The target is a DUF6594 domain-containing protein from Pleosporales; the sequence shown may be one domain of it.

Target: MRNTASDIELRFHKLSGFPSLASFIASDRDRTTFVYKRFDELAARNLLYLQSELAELQSKQRGFDDDDLVADLATKQCARNYAEFMRAAKDAGNERQKERKALMLEIRQTMKDYREALMFESTMATMPAPSKSVLRAFQEEYYNRHDGDNEPFPTLGGSSAGVYDEIDDLVALRVLESPDRLTHFAHEHLAFLFPDRKRSRYGIAYASDRAIESFVA

The binder is a 91-residue minibinder built of helices.

Starting binder: SEEMARARRRVIELAAEYDPDERELKYLSMLVSIMEWVDESPDSEEARKELLRKLRWASKRSPKLLEIFRIIAENPHPPMRDIFAQFLAEQ

Here is the predicted structure of the unmutated complex.
């Protein structure tokens, strides 16, 4: 059907920004288009700040330990007996042990944040880049590039516009390990049996083999 | 945003008249989204620059879209009138 005003209005709801990009990402049956920016420099900055926060907290803890060397016996008992420490921290007049408890809790939370971030970055370091063919197809969609067109217009605006510029800045949640050997086999031996159909329903990783994918489906 | 709703409807009606292809429709949808951004944030220099950039970009790729933009520019939605005027001056 030719484009009526009603058809166009429905399509405008579906054709731009984050909704359109999310739909494109989700449409790939091979899940090779789950591609996102690494943000390695920003992640390193975050880890460095968490590391420095722990260094400052460690310095404060050392301060309490040093002060204990010249403190009374009740204060020294807080350093060796956790129950006495907690009881002293509940005492309205004992600001020192209240501050020590606050420091203990701040260390606990900051250490958790630091170690979680380390584990996430360790995982990120093992994740693959997208294949070159997947990235090219992704960039064609994202930058609205078509054959013979070198002027990009990104799907997202603002600071997000360039997030897909460089393959080294990206992770893929899934990469197909090799060329599609079943598609290659079908192309070489069975292609004469399958007419073209359903080409628009196959994944981005098979863009160059879309005709064969239609045949096999 | 009643005025913007009318501007959007005008774009849709012109698109129906000119029967653009899938790619051209995508470009119009992106343009309308940026027009809505300018309408909501008329003082945003980023939004205003993006609208002009999109007009230039799309018109280079489609004579149909260029003609649609010329028609819109004859009576543009007021917050973006200067942007359409600058675009036309460049053509």
């Amino acid at each position: 059907m030719r484009n009526t005003a009603s058809d166009i209005e429905l399509r405008f709801h579906k054709l731009s920004g984050f909704p359109s990009l999310a739909s494109f990402i989700a449409s790939d049956r091979d899940r090779t288009t789950f591609v996102y920016k690494r943000f390695d420099e920003l992640a390193a900055r975050n880890l460095l700040y968490l590391q420095s926060e722990l260094a400052e907290l460690q310095s404060k803890q050392r301060g309490f330990d040093d002060d204990d060397l010249v403190a009374d016996l009740a204060t020294k008992q807080c350093a060796r007996n956790y129950a006495e420490f907690m009881r002293a921290a509940k005492d309205a007049g004992n600001e020192r042990q209240k501050e020590r408890k606050a420091l203990m809790l701040e260390i606990r939370q900051t250490m958790k944040d630091y170690r979680e971030a380390l584990m996430f970055e360790s995982t990120m370091a093992t994740m693959p880049a997208p294949s070159k063919s997947v990235l090219r197809a992704f960039q064609e969609e994202y930058y609205n590039r078509h054959d013979g067109d070198n002027e990009p217009f990104p799907t997202l605006g603002g600071s997000s516009a360039g997030v897909y510029d460089e393959i080294d800045d990206l992770v893929a949640l899934r990469v197909l390990e090799s060329p599609d050997r079943l598609t290659h086999f079908a192309h070489e031996h069975l292609a004469f049996l399958f007419p073209d159909r359903k080409r628009s329903r196959y994944g981005i990783a098979y863009a160059s083999d879309r005709a064969i994918e239609s045949f096999v489906a | 945003s009643e005025e913007m709703a009318r501007a959007r409807r005008r774009v849709i009606e012109l698109a129906a008249e000119y029967d653009p292809d899938e790619r051209e429709l995508k470009y119009l949808s992106m343009l309308v989204s940026i027009m809505e951004w300018v309408d909501e944030s008329p003082d945003s220099e980023e939004a205003r620059k993006e609208l002009l950039r999109k007009l230039r970009w799309a018109s280079k790729r489609s004579p149909k879209l260029l003609e649609i933009f010329r028609i819109i520019a004859e009576n543009p939605h007021p917050p973006m009138r200067d942007i359409f005027a600058q675009f036309l001056a460049e053509q």

All structures and binding effects here are computed; nothing has been measured.

The site has two parts. The first is a target helix near the N-terminus, where Ala5, Ile8, Phe12 and Leu15 offer a greasy surface flanked by the charged Glu9 and Arg11. The second is a loop region centred on Phe153, with acidic Asp149 and Glu151 beside it. Binder helix 1 lies against the target helix, helix 3 against the loop, and helix 2 touches both. Each variant below is compared with the template, the best design so far.

### Variant 1: positions 8 and 19

The substitutions are Arg8→Asn and Asp19→Thr. In the template, Arg8 on helix 1 forms a salt bridge with target Glu9, while Asp19, in the loop after it, only grazes Arg2 and Asn3. The variant ranks far lower, and the template stays. No reliable pose emerges, so new contacts cannot be read. A likely factor is that neutral Asn cannot replace the charge pairing with Glu9.

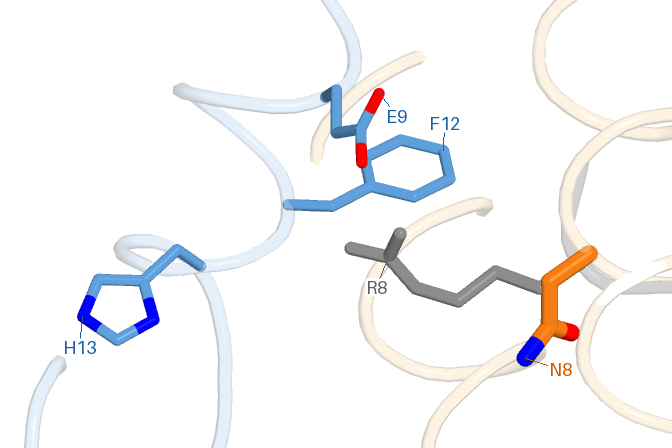
Arg8→Asn laid onto the earlier pose, with the old side chain gray, the new one orange and target Glu9, Phe12 and His13 blue. Only one of the repeated predictions is pictured each time, with dashes for its possible hydrogen bonds; some don't hold up in repeat predictions, and the text doesn't count them.

### Variant 2: positions 15, 29 and 61

Here Ala15→Ile, Ser29→Gln and Arg61→Leu are combined. Ala15 packs against target Ile8; Ser29 packs on Phe12 and hydrogen-bonds to its backbone; Arg61 forms salt bridges with Asp149 and Glu151. The variant is predicted to bind far worse, so the template is kept. Its pose is too uncertain to interpret. Leu61 has no charge to offer two acidic residues, which probably hurts, but the three effects cannot be separated.

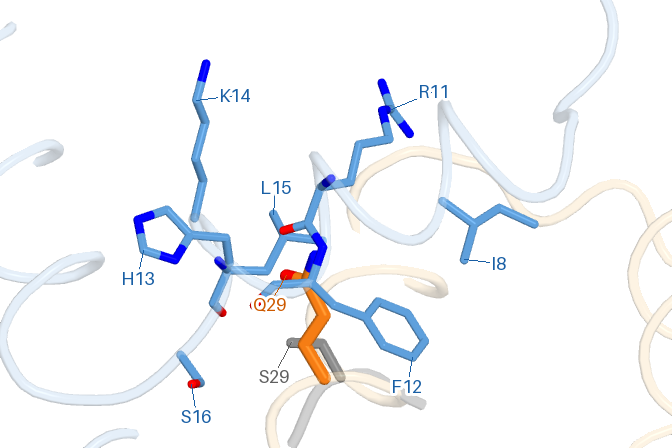
Ser29→Gln laid onto the earlier pose, near target Phe12, Leu15 and Ser16.

### Variant 3: positions 22, 26 and 50

The substitutions are Glu22→Lys, Lys26→Arg and Glu50→Ile. Glu22 pairs with target Arg11, Lys26 pairs with Glu141 and hydrogen-bonds to Asn144, and Glu50 packs against Phe153. The modelled interaction gets much weaker, and the template is unchanged. The new contacts remain unresolved. Lys22 would place positive charge near positive Arg11, a plausible source of repulsion.

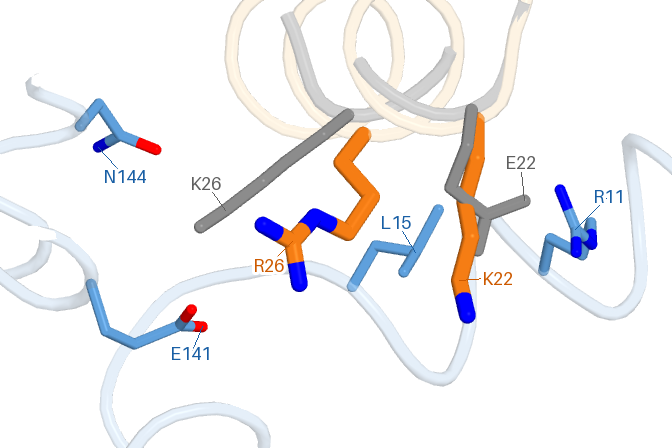
Glu22→Lys and Lys26→Arg laid onto the earlier pose, near target Arg11, Glu141 and Asn144.

### Variant 4: positions 12, 29 and 33

Ile12→Leu, Ser29→Asp and Ser33→Asp are made together. Ile12 packs on Ala5, Ile8, Glu9 and Phe12, Ser29 sits at Phe12, and Ser33 hydrogen-bonds to target Ser16. The variant ranks lower, and the template stands. The model does not settle on a dependable pose. The new charge of Asp29 beside greasy Phe12 may be part of the problem.

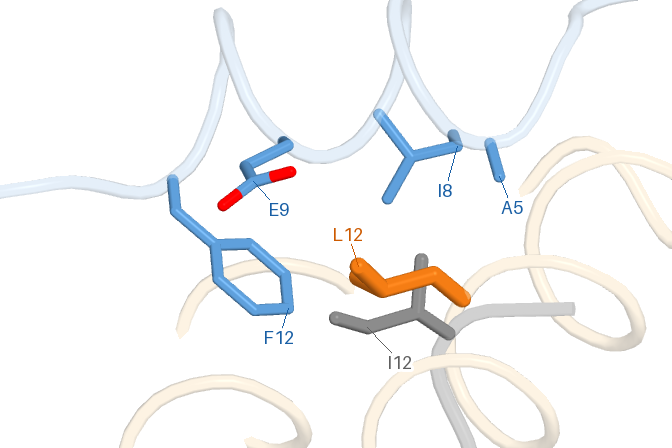
Ile12→Leu near target Ala5, Ile8, Glu9 and Phe12.

### Variant 5: positions 15 and 16

Two small residues on helix 1 are enlarged: Ala15→Met and Ala16→Val. Ala15 packs on target Ile8, and Ala16 on Ala5. This pair is predicted to destabilize the complex, so the template carries on. Its placement is not trustworthy enough to give contacts. The added bulk may be hard to fit where the helices lie close, though the model cannot show this directly.

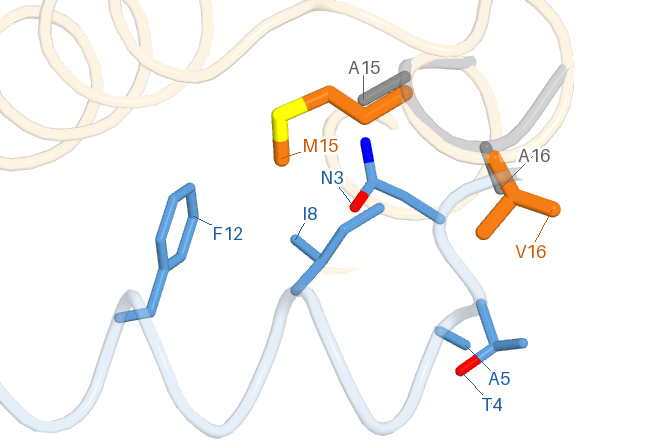
Ala15→Met and Ala16→Val near target Ala5, Ile8 and Phe12.

### Variant 6: positions 32 and 54

The substitutions are Val32→Phe on helix 2 and Lys54→Phe on helix 3. Val32 packs on target Phe12, and Lys54 on Phe153. The variant ranks higher and becomes the new template. Both new side chains keep their partners, and Ser33 now hydrogen-bonds to the backbone of Ser16. Ala15 loses its packing on Ile8, and Lys60 its salt bridge with Glu151. The gain plausibly reflects aromatic side chains meeting aromatic partners, but the two contributions are not isolated.

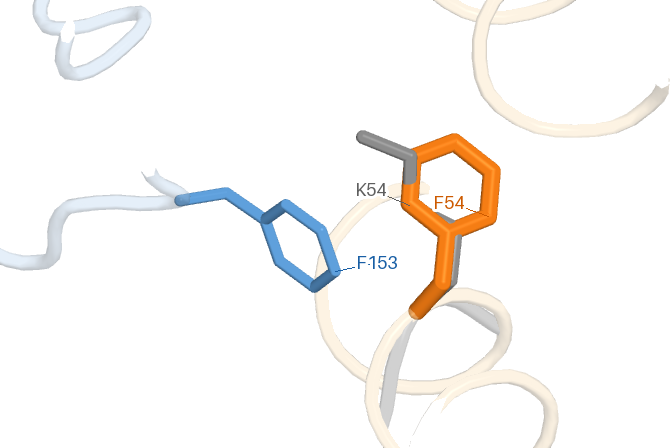
Lys54→Phe against target Phe153.

### Variant 7: positions 22, 50 and 57

Glu22→Trp, Glu50→Met and Trp57→Tyr come together. Glu22 pairs with Arg11, and Glu50 packs on Phe153. Trp57 packs on Asn144, Glu151 and Phe153 and hydrogen-bonds to the backbone of Glu151. The variant is predicted to bind far worse; the template remains. No contacts can be assigned with confidence. Trp22 cannot form the salt bridge with Arg11, and Tyr57 offers a smaller aromatic surface, so either could contribute.

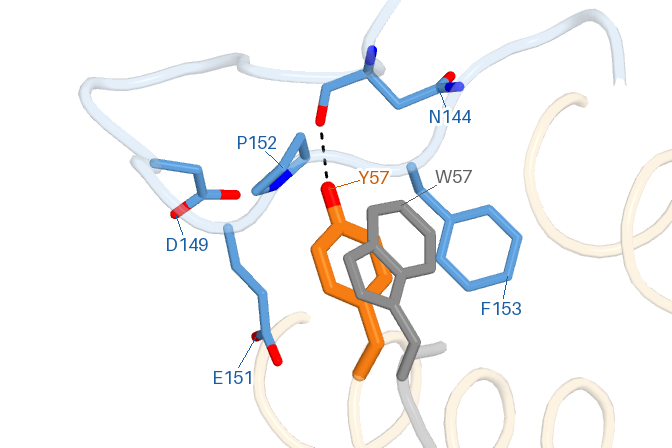
Trp57→Tyr near target Asn144, Glu151 and Phe153.

### Variant 8: positions 29, 79 and 88

The set is Ser29→Ala, Pro79→Lys and Leu88→Ile. Ser29 packs on target Phe12; Pro79, in a loop, and Leu88, on helix 5, have no steady target contact. The modelled interaction gets stronger, and this variant becomes the template. Ala29 packs on both Phe12 and Leu15, Val11 gains Phe12, Ala15 regains Ile8, and Leu25 exchanges Arg11 for Leu15. Phe32 loses its firm packing on Phe12, and Ser33 its hydrogen bond to the Ser16 backbone. A small nonpolar residue suits the greasy surroundings of position 29, but the two distant substitutions may also matter.

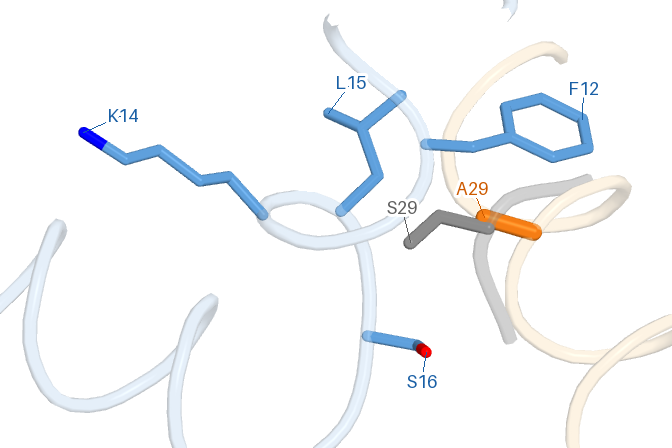
Ser29→Ala near target Phe12, Leu15 and Ser16.

### Variant 9: positions 12, 25 and 46

Ile12→Leu returns, with Leu25→Tyr and Glu46→Asn. Ile12 still packs on Ala5, Ile8, Glu9 and Phe12; Leu25 packs on Phe12 and Leu15; Glu46 merely brushes Gly158. The variant ranks lower, leaving the template in place. Leu12 loses Ala5, Tyr25 trades Leu15 for Ile8 and Arg11, and Asn46 has no steady contact. Arg53 gains a hydrogen bond to the Pro152 backbone, but Glu22 loses its salt bridge with Arg11, a loss that probably costs more.

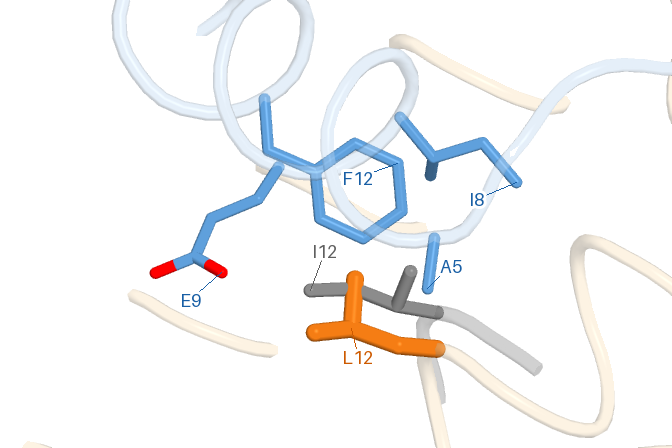
Ile12→Leu near target Ala5, Ile8, Glu9 and Phe12.

### Variant 10: positions 11, 29 and 32

The substitutions are Val11→Ile, Ala29→Ser and Phe32→Val. Val11 packs on Phe12, Ala29 on Phe12 and Leu15, and Phe32 only skims Phe12. The variant ranks level with the template, which is retained. Ile11 and Val32 pack on Phe12, while Ser29 keeps its packing and adds hydrogen bonds to Ser16 and the Phe12 backbone. These extra contacts bring no predicted net gain; perhaps the cost of burying a polar group offsets them.

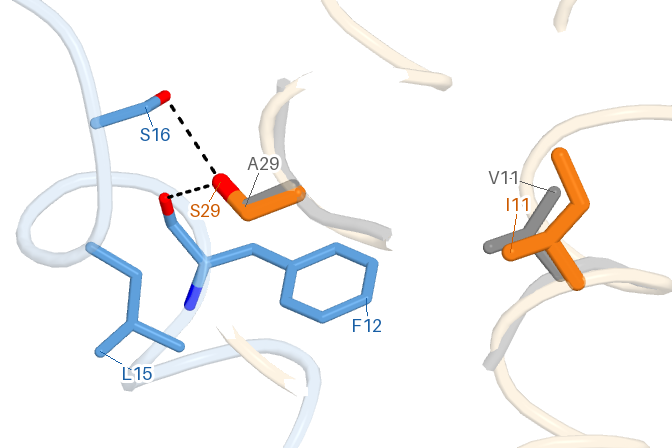
Val11→Ile and Ala29→Ser near target Phe12, Leu15 and Ser16.

### Variant 11: positions 34, 57 and 61

This variant joins Ile34→Tyr, Trp57→Glu and Arg61→Lys. Ile34 packs on Phe153, Trp57 spans Asn144, Glu151 and Phe153, and Arg61 pairs with Asp149 and Glu151. It ranks far lower, and the template holds. The predicted pose is not reliable. Glu57 would replace an aromatic surface with negative charge near acidic Glu151, a likely liability.

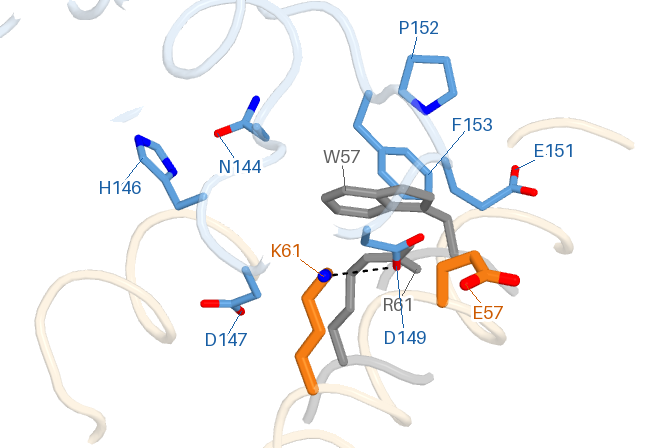
Trp57→Glu and Arg61→Lys near target Asp149, Glu151 and Phe153.

### Variant 12: positions 26, 27 and 54

Lys26→Ala, Tyr27→Met and Phe54→Leu are introduced. Lys26 pairs with Glu141 and hydrogen-bonds to Asn144, Tyr27 packs on Asn144, and Phe54 packs on Phe153. The complex is predicted to be strongly destabilized, so the template persists. Ala26 and Met27 make no steady contact, although Leu54 still packs on Phe153. Arg53 gains a hydrogen bond to the Pro152 backbone, while Ser33 loses Ser16. The missing charge at position 26 likely contributes.

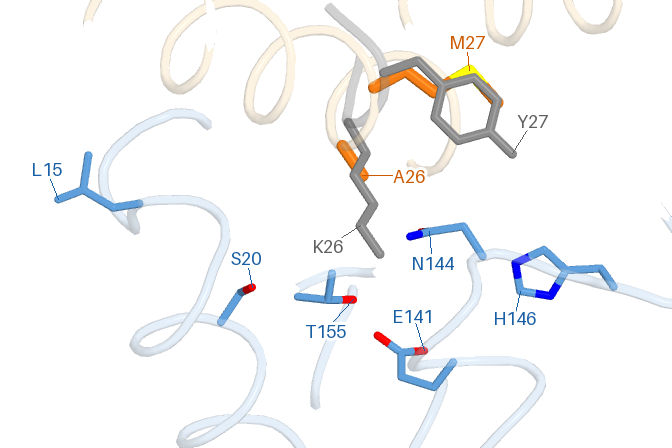
Lys26→Ala and Tyr27→Met near target Glu141, Asn144 and His146.

### Variant 13: positions 16, 25 and 54

The changes are Ala16→Pro, Leu25→Val and Phe54→Trp. Ala16 packs on Ala5, Leu25 on Phe12 and Leu15, and Phe54 on Phe153. The variant is predicted to bind far worse, and the template is untouched. Nothing firm can be said about its contacts. Proline commonly disrupts helices, so Pro16 is a reasonable suspect, though not an isolated one.

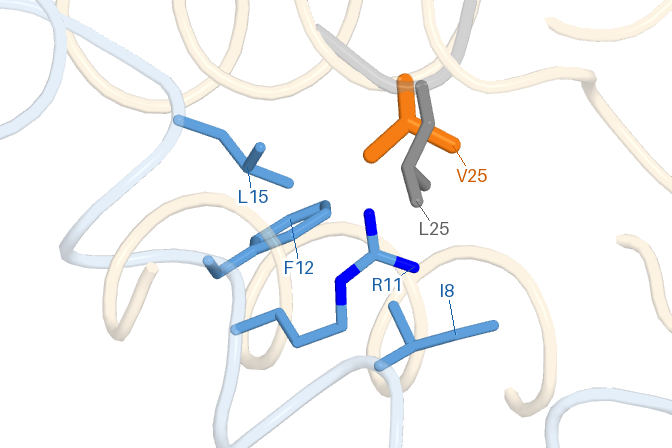
Leu25→Val laid onto the earlier pose, near target Ile8, Phe12 and Leu15.

### Variant 14: positions 11, 41 and 81

Val11→Ile reappears, now with Ser41→Asn and Arg81→Ala. Val11 packs on Phe12; Ser41, in a loop, and Arg81, on helix 5, have no steady target contact. The variant ranks higher and becomes the template. Ile11 still packs on Phe12. Arg8 now packs there too, Lys26 hydrogen-bonds to Thr155, and Met30 packs on Ser16, while Ala15 loses Ile8. Ile11 offers slightly more greasy surface, but the contacts do not show which substitution drives the gain.

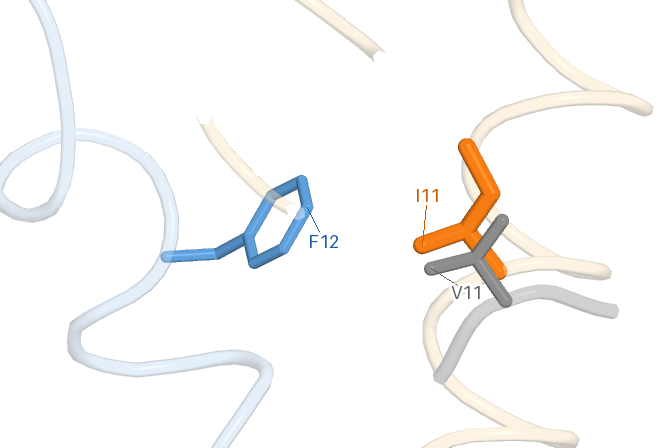
Val11→Ile against target Phe12.

### Variant 15: positions 22, 28 and 61

The substitutions are Glu22→Leu, Leu28→Lys and Arg61→Gln. Glu22 pairs with Arg11, Leu28 lightly touches Phe12, and Arg61 pairs with Asp149 and Glu151. The modelled interaction gets far weaker; the template is kept. The pose is too doubtful to yield contacts. Neither Leu22 nor Gln61 carries the charge needed for the original salt bridges, which probably matters.

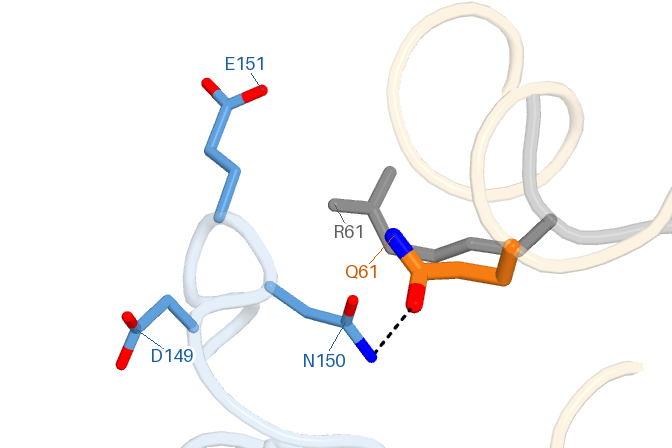
Arg61→Gln near target Asp149 and Glu151.

### Variant 16: positions 20, 59 and 71

Pro20→Ala, Ser59→Ala and Ile71→Glu are tested. Pro20 sits in the loop after helix 1 and just reaches Asn3; Ser59 and Ile71 have no steady target contact. The ranking is essentially unchanged, and the template stays. Ala20 keeps the same faint contact, and Leu25 loses Leu15. Little changes at the interface, consistent with the result.

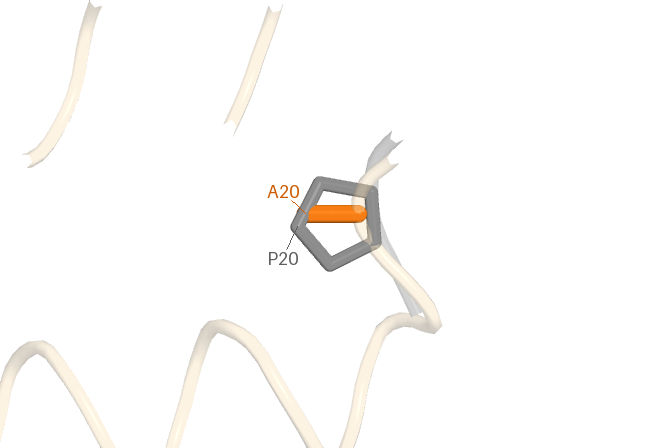
Pro20→Ala in the binder loop, with no target residue close enough to be drawn.

### Variant 17: positions 17, 19 and 34

The set is Glu17→Leu, Asp19→Tyr and Ile34→Leu. Glu17 grazes Arg2, Asp19 packs on it, and Ile34 packs on Phe153. The variant ranks far lower, so the template does not change. Leu17 loses its contact, Tyr19 packs on and hydrogen-bonds to Arg2, Leu34 still packs on Phe153, and Met30 loses Ser16. Removing two negative charges near Arg2 may hurt, but the contacts do not fully explain so large a drop.

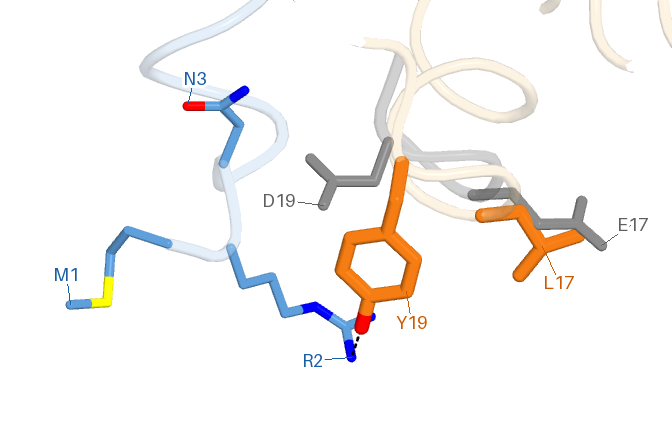
Glu17→Leu and Asp19→Tyr near target Arg2 and Asn3.

### The final design

The overall best is variant 14, which ranks far higher than the starting binder and has a confidently predicted interface.

Final binder: SEEMARARRRIIELAAEYDPDERELKYLAMLFSIMEWVDENPDSEEARKELLRFLRWASKRSPKLLEIFRIIAENPHPKMADIFAQFIAEQ

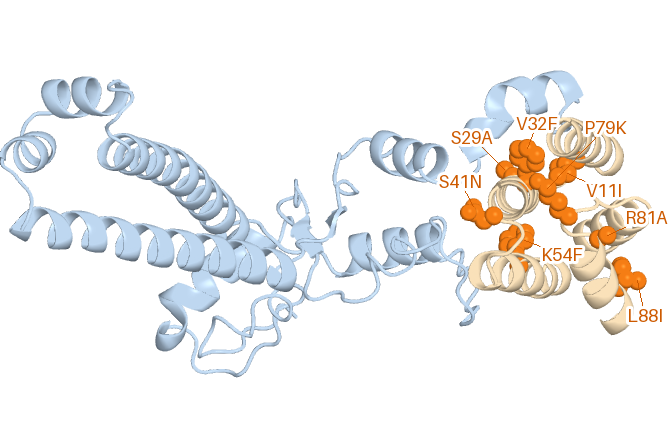
The whole final complex, with the target pale blue, the binder pale orange and the side chains that differ from the start shown as orange spheres.

### What this target wants from a binder

The predictions favor a greasy surface against the target helix: Ile11, Ile12, Leu25 and Phe32 around Ile8, Phe12 and Leu15. Position 29 wants something small; Ala and Ser rank alike in a mixed comparison, whereas sets containing Gln or Asp fall. Leu at position 12 appears in two losing sets, never alone. Ala15 and Ala16 are best left small, since every set that changes them ranks lower.

Around Phe153, the favored partners are Ile34, Phe54 and Trp57, with Met30 and Glu50 alongside. Leu54 keeps the contact, yet its set fails, so contact alone does not ensure a good ranking.

Charge should complement the target: Arg8 for Glu9, Glu22 for Arg11, Lys26 for Glu141, and Arg61 for Asp149 and Glu151. All sets altering these positions rank far lower, even those with the charge-preserving Lys26→Arg or Arg61→Lys, though their companions may share the blame. Asp19, beside Arg2, is also best kept.

What to avoid, then, is lost or reversed charge at the salt bridges, bulk or proline where helix 1 needs alanine, and charge in place of Trp57. Substitutions away from the interface accompany some gains, but their own effects remain unresolved.